Editing a minibinder against an ACB domain-containing protein

The target is an ACB domain-containing protein from Ditrysia, possibly a single domain of it.

Target sequence: MSDAEFQKVAEAVRNWKTRPSDNENLAMYSLYKQATIGDVNISAPGLTDVVASAKFKAWSDRKGISKDDAKKQYIDLAAQLSPKYA

Starting binder sequence: SLKRLVRSIIKAFIADVPVFREMVRKSKGPPAKKADLIRKLDGALGKLQAIQRTYNANPNDQAILKRLYKQLNPVMDELKDLLVAIRKLN

The predicted pose of the binder on its target:
């Protein structure tokens, strides 16, 4: 899966007309972080910051997925969601 | 690394305990409910401290680290449930 295709899809997602659900956004976010950075590289936030905690958990659960596989999964998920939100 | 990930989660959850205790202390809720929440919070802390001791004794054992990562999930759920209950006191 080429990095150029991944970047083009990510740009399209940023321009979607309507917002996906919280769970769909966490799935997209975590795959994007895994695809661009790889394994989680930040310290765990405290649980009182609910948004940061959810983002951290979603990303940390992706640990071990290669950047290339994460790009593929991101593209596939974006294609599934595009009819609803593009 | 898995080592740093698990250490980071243990540290964060243990650090949450005094924050949650202060939230209960400041609450105007019924003393019996506040006492019950403190007891449950101390129980969760005990579980975290046991996990921390196992981590400290086995910081490079990948099988143990994977087990500890999984064991942290129910403790996270306990702490999240406590946070919800604490916030409802106000």
């Amino acid at each position: 899966m080429s990095d150029a295709e991944f970047q083009k899809v990510a740009e399209a997602v940023r321009n979607w007309k309507t917002r996906p659900s919280d769970n769909e956004n966490l799935a997209m976010y975590s795959l994007y972080k895994q695809a661009t950075i790889g394994d989680v590289n930040i310290s765990a936030p405290g649980l009182t910051d609910v948004v940061a905690s959810a983002k951290f958990k979603a990303w940390s659960d992706r640990k071990g997925i290669s950047k290339d596989d994460a790009k593929k999964q991101y593209i596939d998920l974006a294609a599934q969601l595009s009819p609803k939100y593009a | 690394s898995l080592k740093r990930l698990v250490r980071s989660i243990i540290k964060a959850f243990i650090a949450d305990v005094p924050v949650f205790r202060e939230m209960v202390r400041k609450s105007k809720g019924p003393p019996a409910k506040k006492a019950d929440l403190i007891r449950k919070l101390d129980g969760a802390l005990g579980k975290l401290q046991a996990i921390q001791r196992t981590y400290n004794a086995n910081p490079n054992d990948q099988a143990i680290l994977k087990r500890l990562y999984k064991q942290l999930n129910p403790v996270m759920d306990e702490l999240k449930d406590l946070l919800v209950a604490i916030r409802k006191l106000n």

All structures and binding effects described here are computed predictions rather than measurements.

The first mutant carries Phe20→Leu in the binder's first helix, which makes predicted binding much weaker. In the starting design, our template for now, Phe20 rests against the target's Thr48. With leucine, the binder cannot be placed reliably on the target, suggesting that the broad ring supplies packing that a smaller side chain cannot.

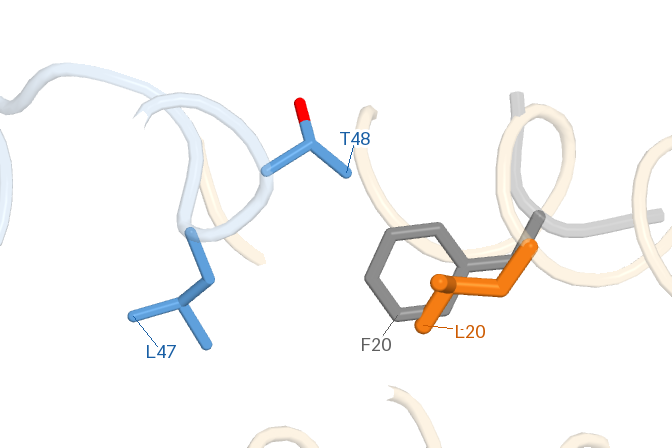
Phe20→Leu beside the target's Leu47 and Thr48, with the old side chain in gray, the new one in orange and target residues in blue. Dashes in these pictures mark polar contacts in a single prediction; the text follows the consensus of the predictions, so the two can differ.

The expected consequence of Leu5→Phe, also in helix 1, is weakened binding. Leu5 nestles among the target's Val40, Phe56 and Ser60, whereas the mutant has no dependable binding arrangement. Both side chains are hydrophobic, so the difficulty may lie in fitting a larger, rigid ring into this space.

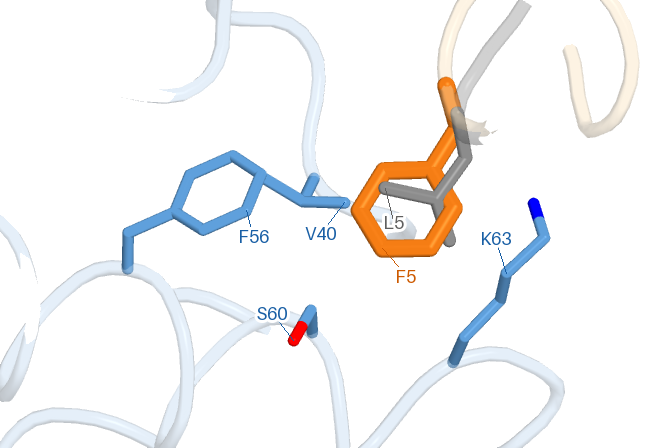
Leu5→Phe with the target's Val40, Phe56, Ser60 and Lys63.

For Asp16→Gln, modelled affinity is far lower than the template's. From helix 1, Asp16 lies against the target's Gly46 and hydrogen-bonds to the backbone of its Leu47. A short carboxylate is well suited to accepting a bond from a backbone NH. Glutamine, longer and neutral, may miss that geometry, though the mutant's placement is too uncertain to tell.

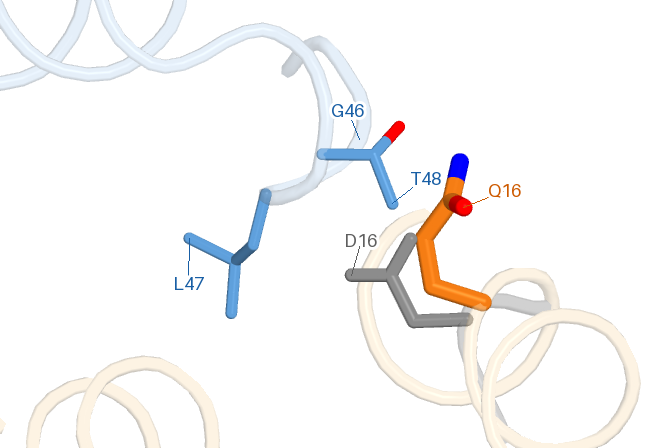
Asp16→Gln laid onto the template's pose, with the target's Gly46, Leu47 and Thr48.

Phe13→Leu amounts to a roughly neutral change in predicted binding. The template's Phe13, in helix 1, leans on the target's Leu47. In the mutant the binder sits differently, and Leu13 meets the target's Tyr29 instead. A similar outcome can therefore conceal a different interface. The edit is not kept.

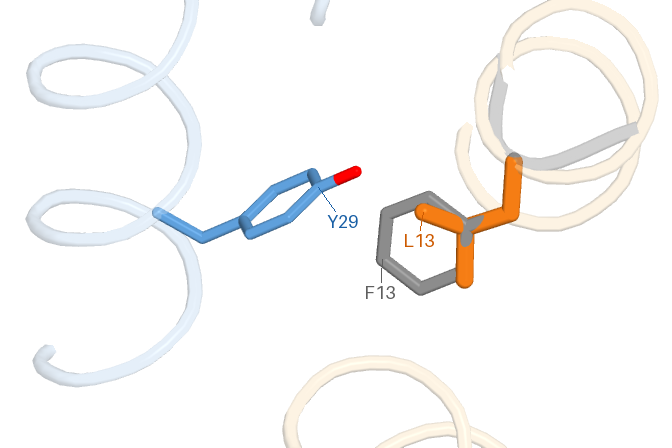
Phe13→Leu with the target's Tyr29, the old binder laid onto the new pose.

The Asp16→Ser edit is computed to lower affinity. No trustworthy arrangement replaces the aspartate's contacts with the target's Gly46 and Leu47 backbone. Serine costs less than glutamine did, but both can form hydrogen bonds and both fall short, which suggests that aspartate's charge or exact reach matters.

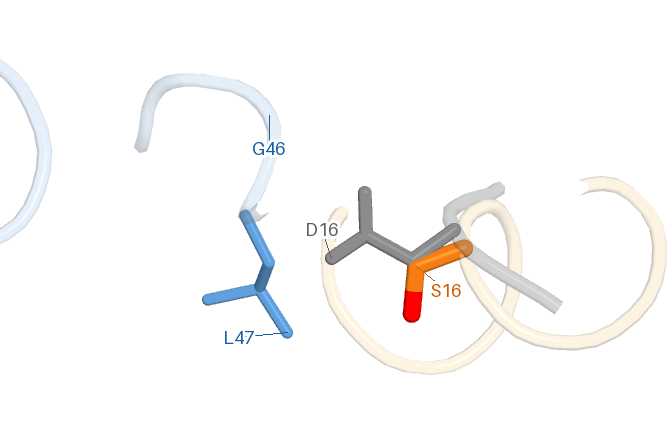
Asp16→Ser beside the target's Gly46 and Leu47.

In the Ile9→Met mutant, predicted recognition of the target is poorer than in the template. Ile9, in helix 1, presses against the target's Phe56, and with methionine the binder's position becomes uncertain. Branched isoleucine may offer that ring a firmer surface than a long, flexible chain does.

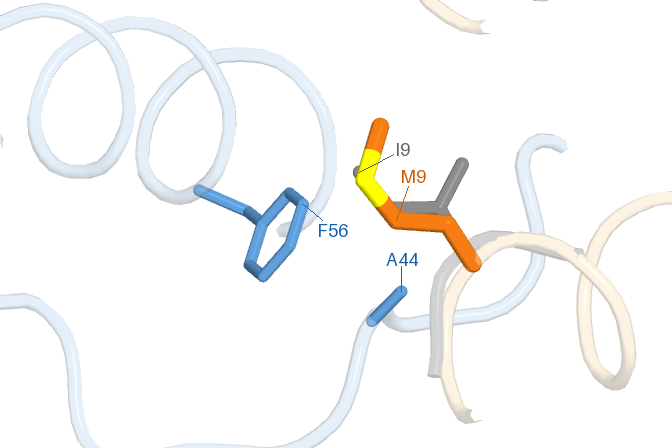
Ile9→Met with the target's Ala44 and Phe56.

Leu2→Ala makes predicted binding stronger. Near the start of helix 1, Leu2 lies against the target's Lys63, which alanine only grazes. Meanwhile the binder's Tyr69, in helix 3, gains close contact with the target's Ser60. Trimming one side chain may let the binder settle better elsewhere. This mutant becomes the template.

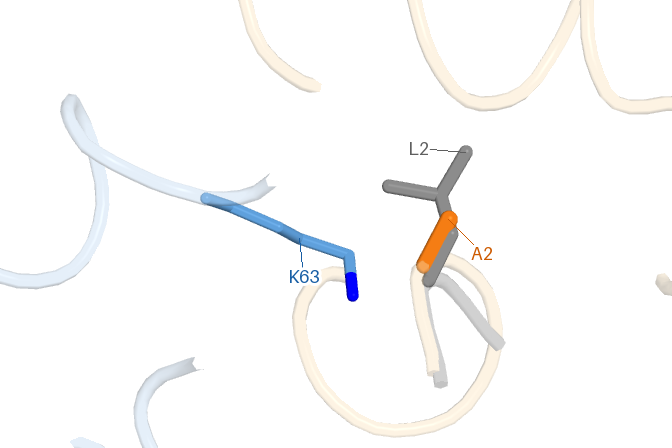
Leu2→Ala beside the target's Lys63.

The modelled consequence of Phe20→Ala is greatly weakened binding. The ring that covered the target's Thr48 is gone, and no reliable complex emerges. Together with the leucine result, this suggests that the position needs a large, perhaps specifically aromatic, surface.

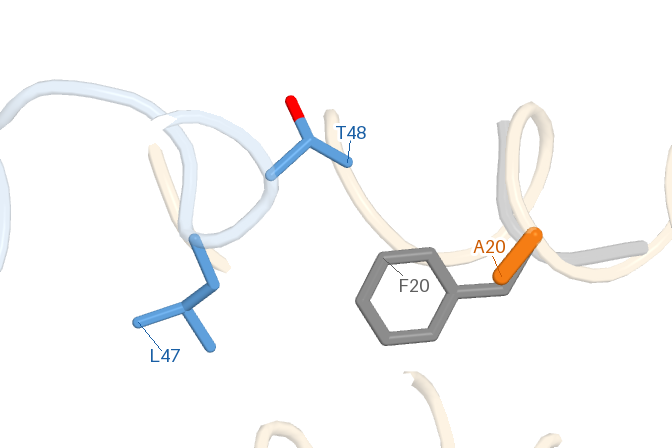
Phe20→Ala laid onto the template's pose, with the target's Leu47 and Thr48.

With Met76→His, computed affinity is far below the template's. Met76 reaches from helix 3 to lie along the target's Lys57, whose side chain is hydrocarbon up to its charged tip. A stiffer, more polar histidine probably suits that surface less well, although the mutant gives no clear structure in which to check.

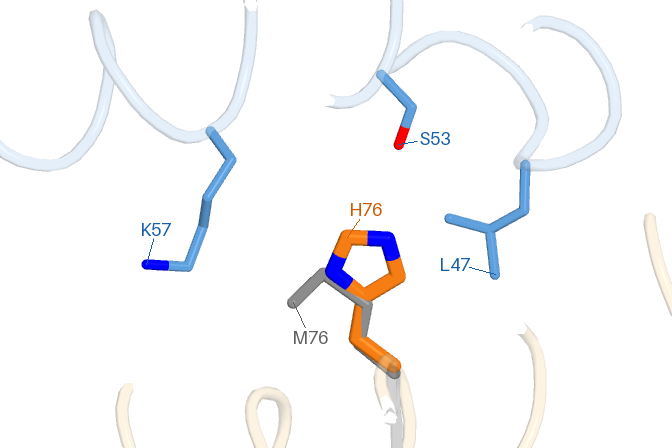
Met76→His laid onto the template's pose, with the target's Leu47, Ser53 and Lys57.

Phe13→Leu, now made on the template carrying Ala2, is a predicted setback. Again the binder shifts, trading phenylalanine's contact with the target's Leu47 for leucine's with the target's Tyr29. The contacts do not explain why the edit was neutral before, but the comparison shows that an edit's value depends on the design it is made in.

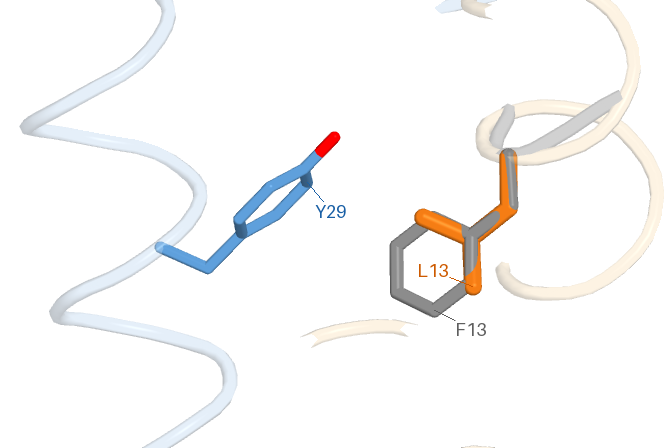
Phe13→Leu and the target's Tyr29, with the old binder superimposed on the new pose.

Asn73→Tyr is expected to lower affinity sharply. Asn73, in helix 3, only brushes the target's Lys57, yet tyrosine leaves the binder without a convincing placement. A residue that makes little contact does not necessarily have room around it, and the ring may crowd the interface.

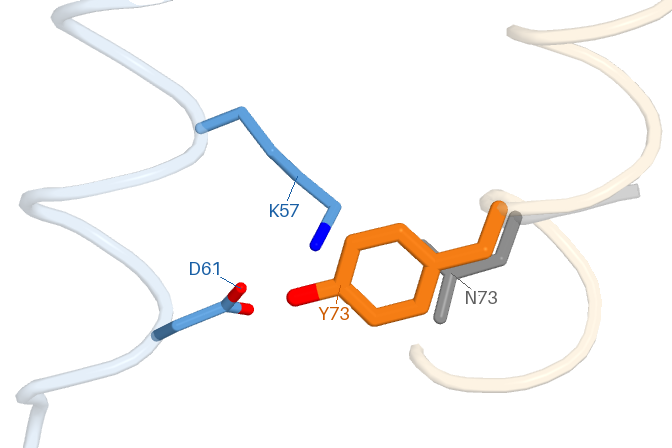
Asn73→Tyr laid onto the template's pose, with the target's Lys57 and Asp61.

In the Asn73→Leu mutant, modelled recognition is much poorer than in the template. The faint contact with the target's Lys57 gives way to an ill-defined complex. Leucine is much nearer to asparagine in size, so bulk alone seems an incomplete explanation. A nonpolar group may be unwelcome beside the lysine's charge.

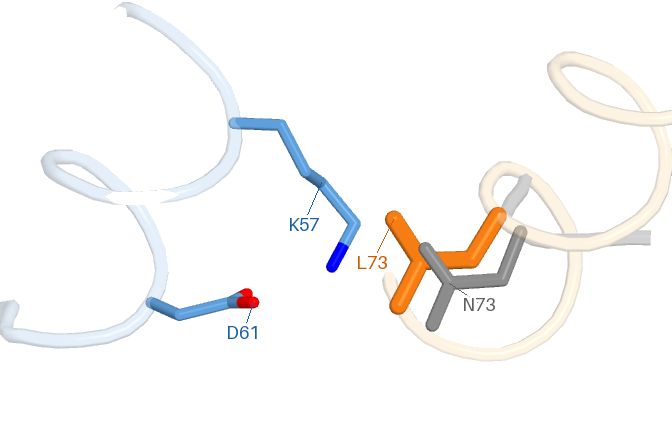
Asn73→Leu laid onto the template's pose, with the target's Lys57 and Asp61.

Tyr69→Arg makes predicted binding much weaker. Tyr69 rests on the target's Ser60 and hydrogen-bonds to that residue and to the target's Asp61, including its backbone. Arginine could in principle pair with the aspartate, but no dependable arrangement appears. Opposite charge apparently cannot replace the fit of the ring and its hydroxyl.

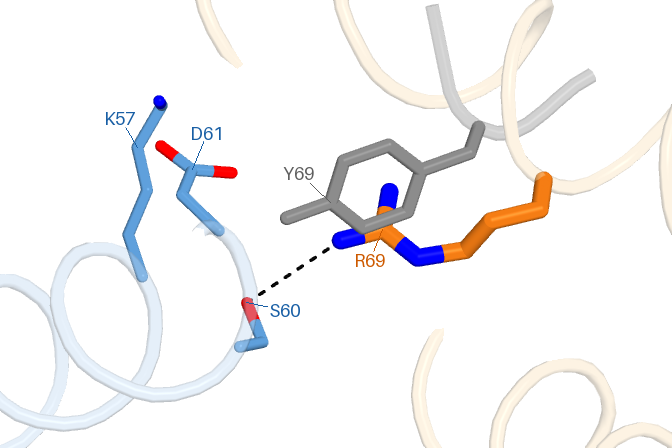
Tyr69→Arg with the target's Lys57, Ser60 and Asp61.

The computed consequence of Asn73→Lys is severely weakened binding. Where asparagine lightly met the target's Lys57, the edit introduces another positive charge, and the binder's position becomes unclear. Repulsion is a plausible cause, perhaps compounded by the added length.

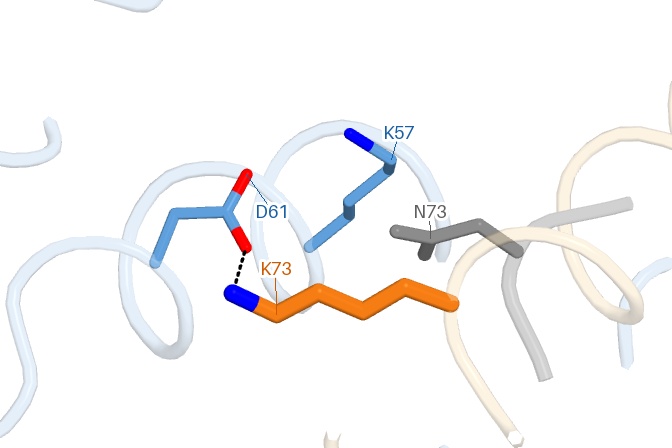
Asn73→Lys beside the target's Lys57 and Asp61.

For Tyr69→Leu, expected affinity is lower than the template's. The binder adopts another pose, in which Leu69 has no lasting contact with the target. Leucine's side chain cannot reproduce tyrosine's hydrogen bonds to the target's Ser60 and Asp61, so hydrophobicity alone seems insufficient here.

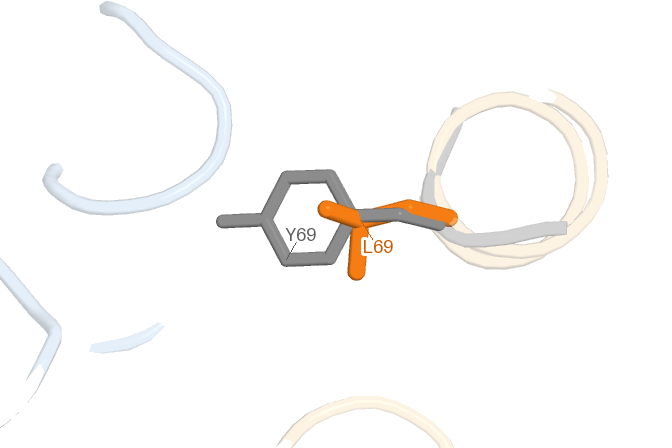
Tyr69→Leu with the old binder laid onto the new pose and no target residue near enough to draw.

Phe13→Val is a large setback for predicted binding. Phenylalanine extends to the target's Leu47, while the valine mutant has no credible placement. Valine may simply be too short to span the gap, and its branching close to the backbone is also less favorable in a helix.

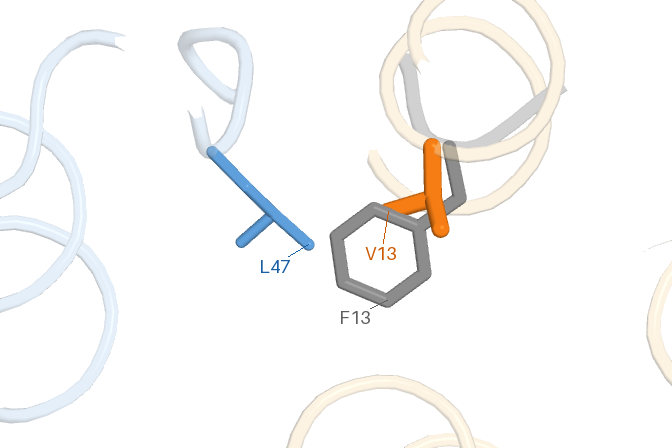
Phe13→Val beside the target's Leu47.

Asn73→Asp is computed to enhance affinity. The glancing contact with the target's Lys57 becomes a salt bridge. Aspartate keeps nearly the shape of asparagine while adding a negative charge, a combination that tyrosine, leucine and lysine all lack and that probably explains the gain. The template now carries Ala2 and Asp73.

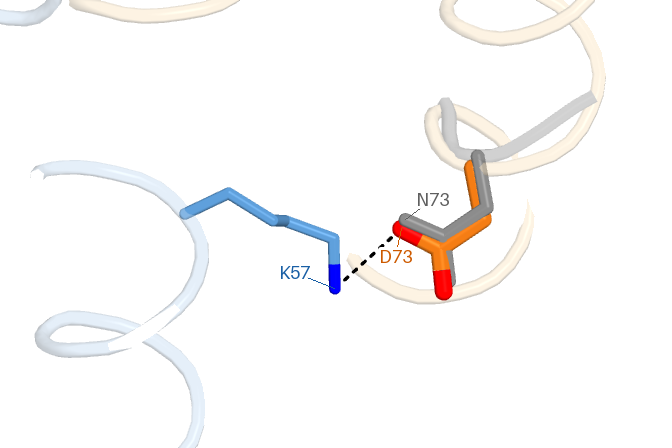
Asn73→Asp beside the target's Lys57.

In the Phe13→Arg mutant, predicted recognition is greatly improved over the template. Arg13 retains the packing against the target's Leu47 and adds a hydrogen bond to the backbone of the target's Pro45, although the binder's Ile9 loses its contact with the target's Ala44. Arginine's long stem appears to provide the reach that leucine and valine lack, while its tip can donate a bond to a backbone carbonyl. The edit joins the template.

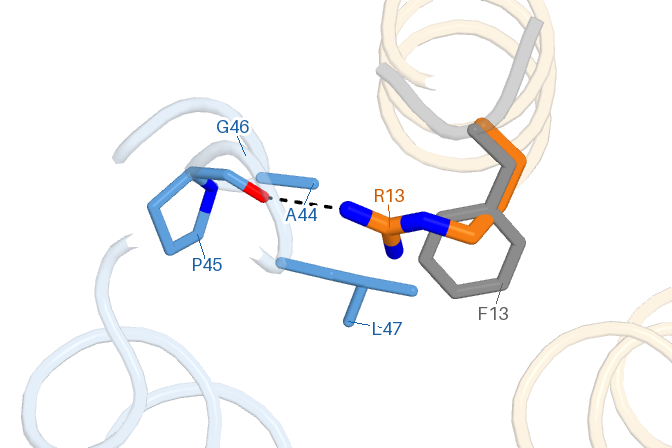
Phe13→Arg with the target's Ala44, Pro45, Gly46 and Leu47.

Val19→Asn makes little difference to predicted binding. Val19, in helix 1, just skims the target's Thr48, and asparagine forms no persistent contact. The position seems peripheral, and the template keeps its valine.

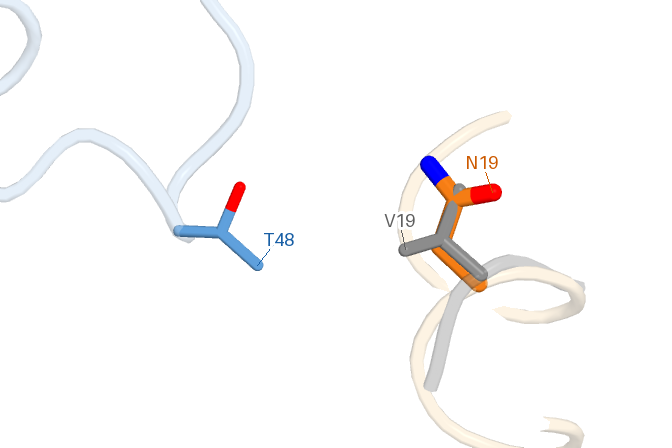
Val19→Asn beside the target's Thr48.

The best design is therefore Leu2→Ala + Phe13→Arg + Asn73→Asp. It is predicted to bind far better than the starting design, and its interface is modelled with confidence.

Final binder sequence: SAKRLVRSIIKARIADVPVFREMVRKSKGPPAKKADLIRKLDGALGKLQAIQRTYNANPNDQAILKRLYKQLDPVMDELKDLLVAIRKLN

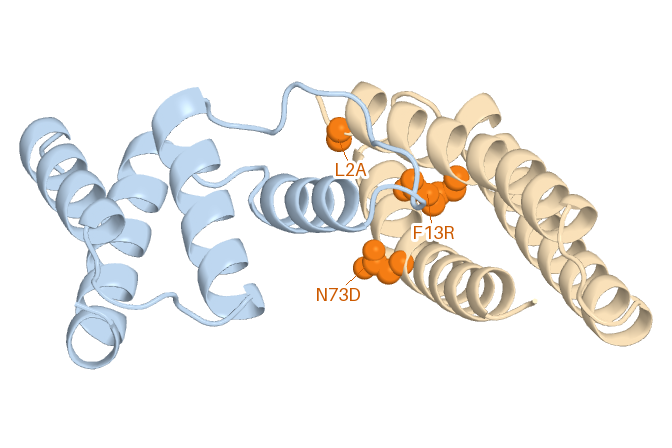
The final complex, with the target in pale blue, the binder in pale orange and the side chains changed by Leu2→Ala + Phe13→Arg + Asn73→Asp as orange spheres.

The predictions favor a binder that holds the target's loop from Ala44 to Thr48 through both backbone hydrogen bonds and packing. The binder's Ser8, Arg13, Asp16 and Arg87 bond to the backbone of the target's Ala44, Pro45, Leu47 and Thr48, respectively. Among the side chains tried, binder position 13 does best with a long hydrogen-bond donor, 16 with a short acid and 20 with an aromatic ring. The binder's Ala12, Leu79, Lys80 and Leu83 also lie against this loop, but like Ser8 and Arg87 they remain untested.

Along the target's helix from Phe56 to Asp61, the predictions favor branched aliphatic side chains at binder positions 5 and 9, a tyrosine at 69 that both packs and hydrogen-bonds, and a small acid at 73 with a flexible methionine at 76 to engage the target's Lys57. At binder position 2, a small alanine is preferred to leucine. The binder changes to avoid are shorter side chains at 13 or 20, a neutral replacement at 16, a ring at 5 or 76, methionine at 9, loss of the tyrosine at 69, and bulky, nonpolar or positive residues at 73.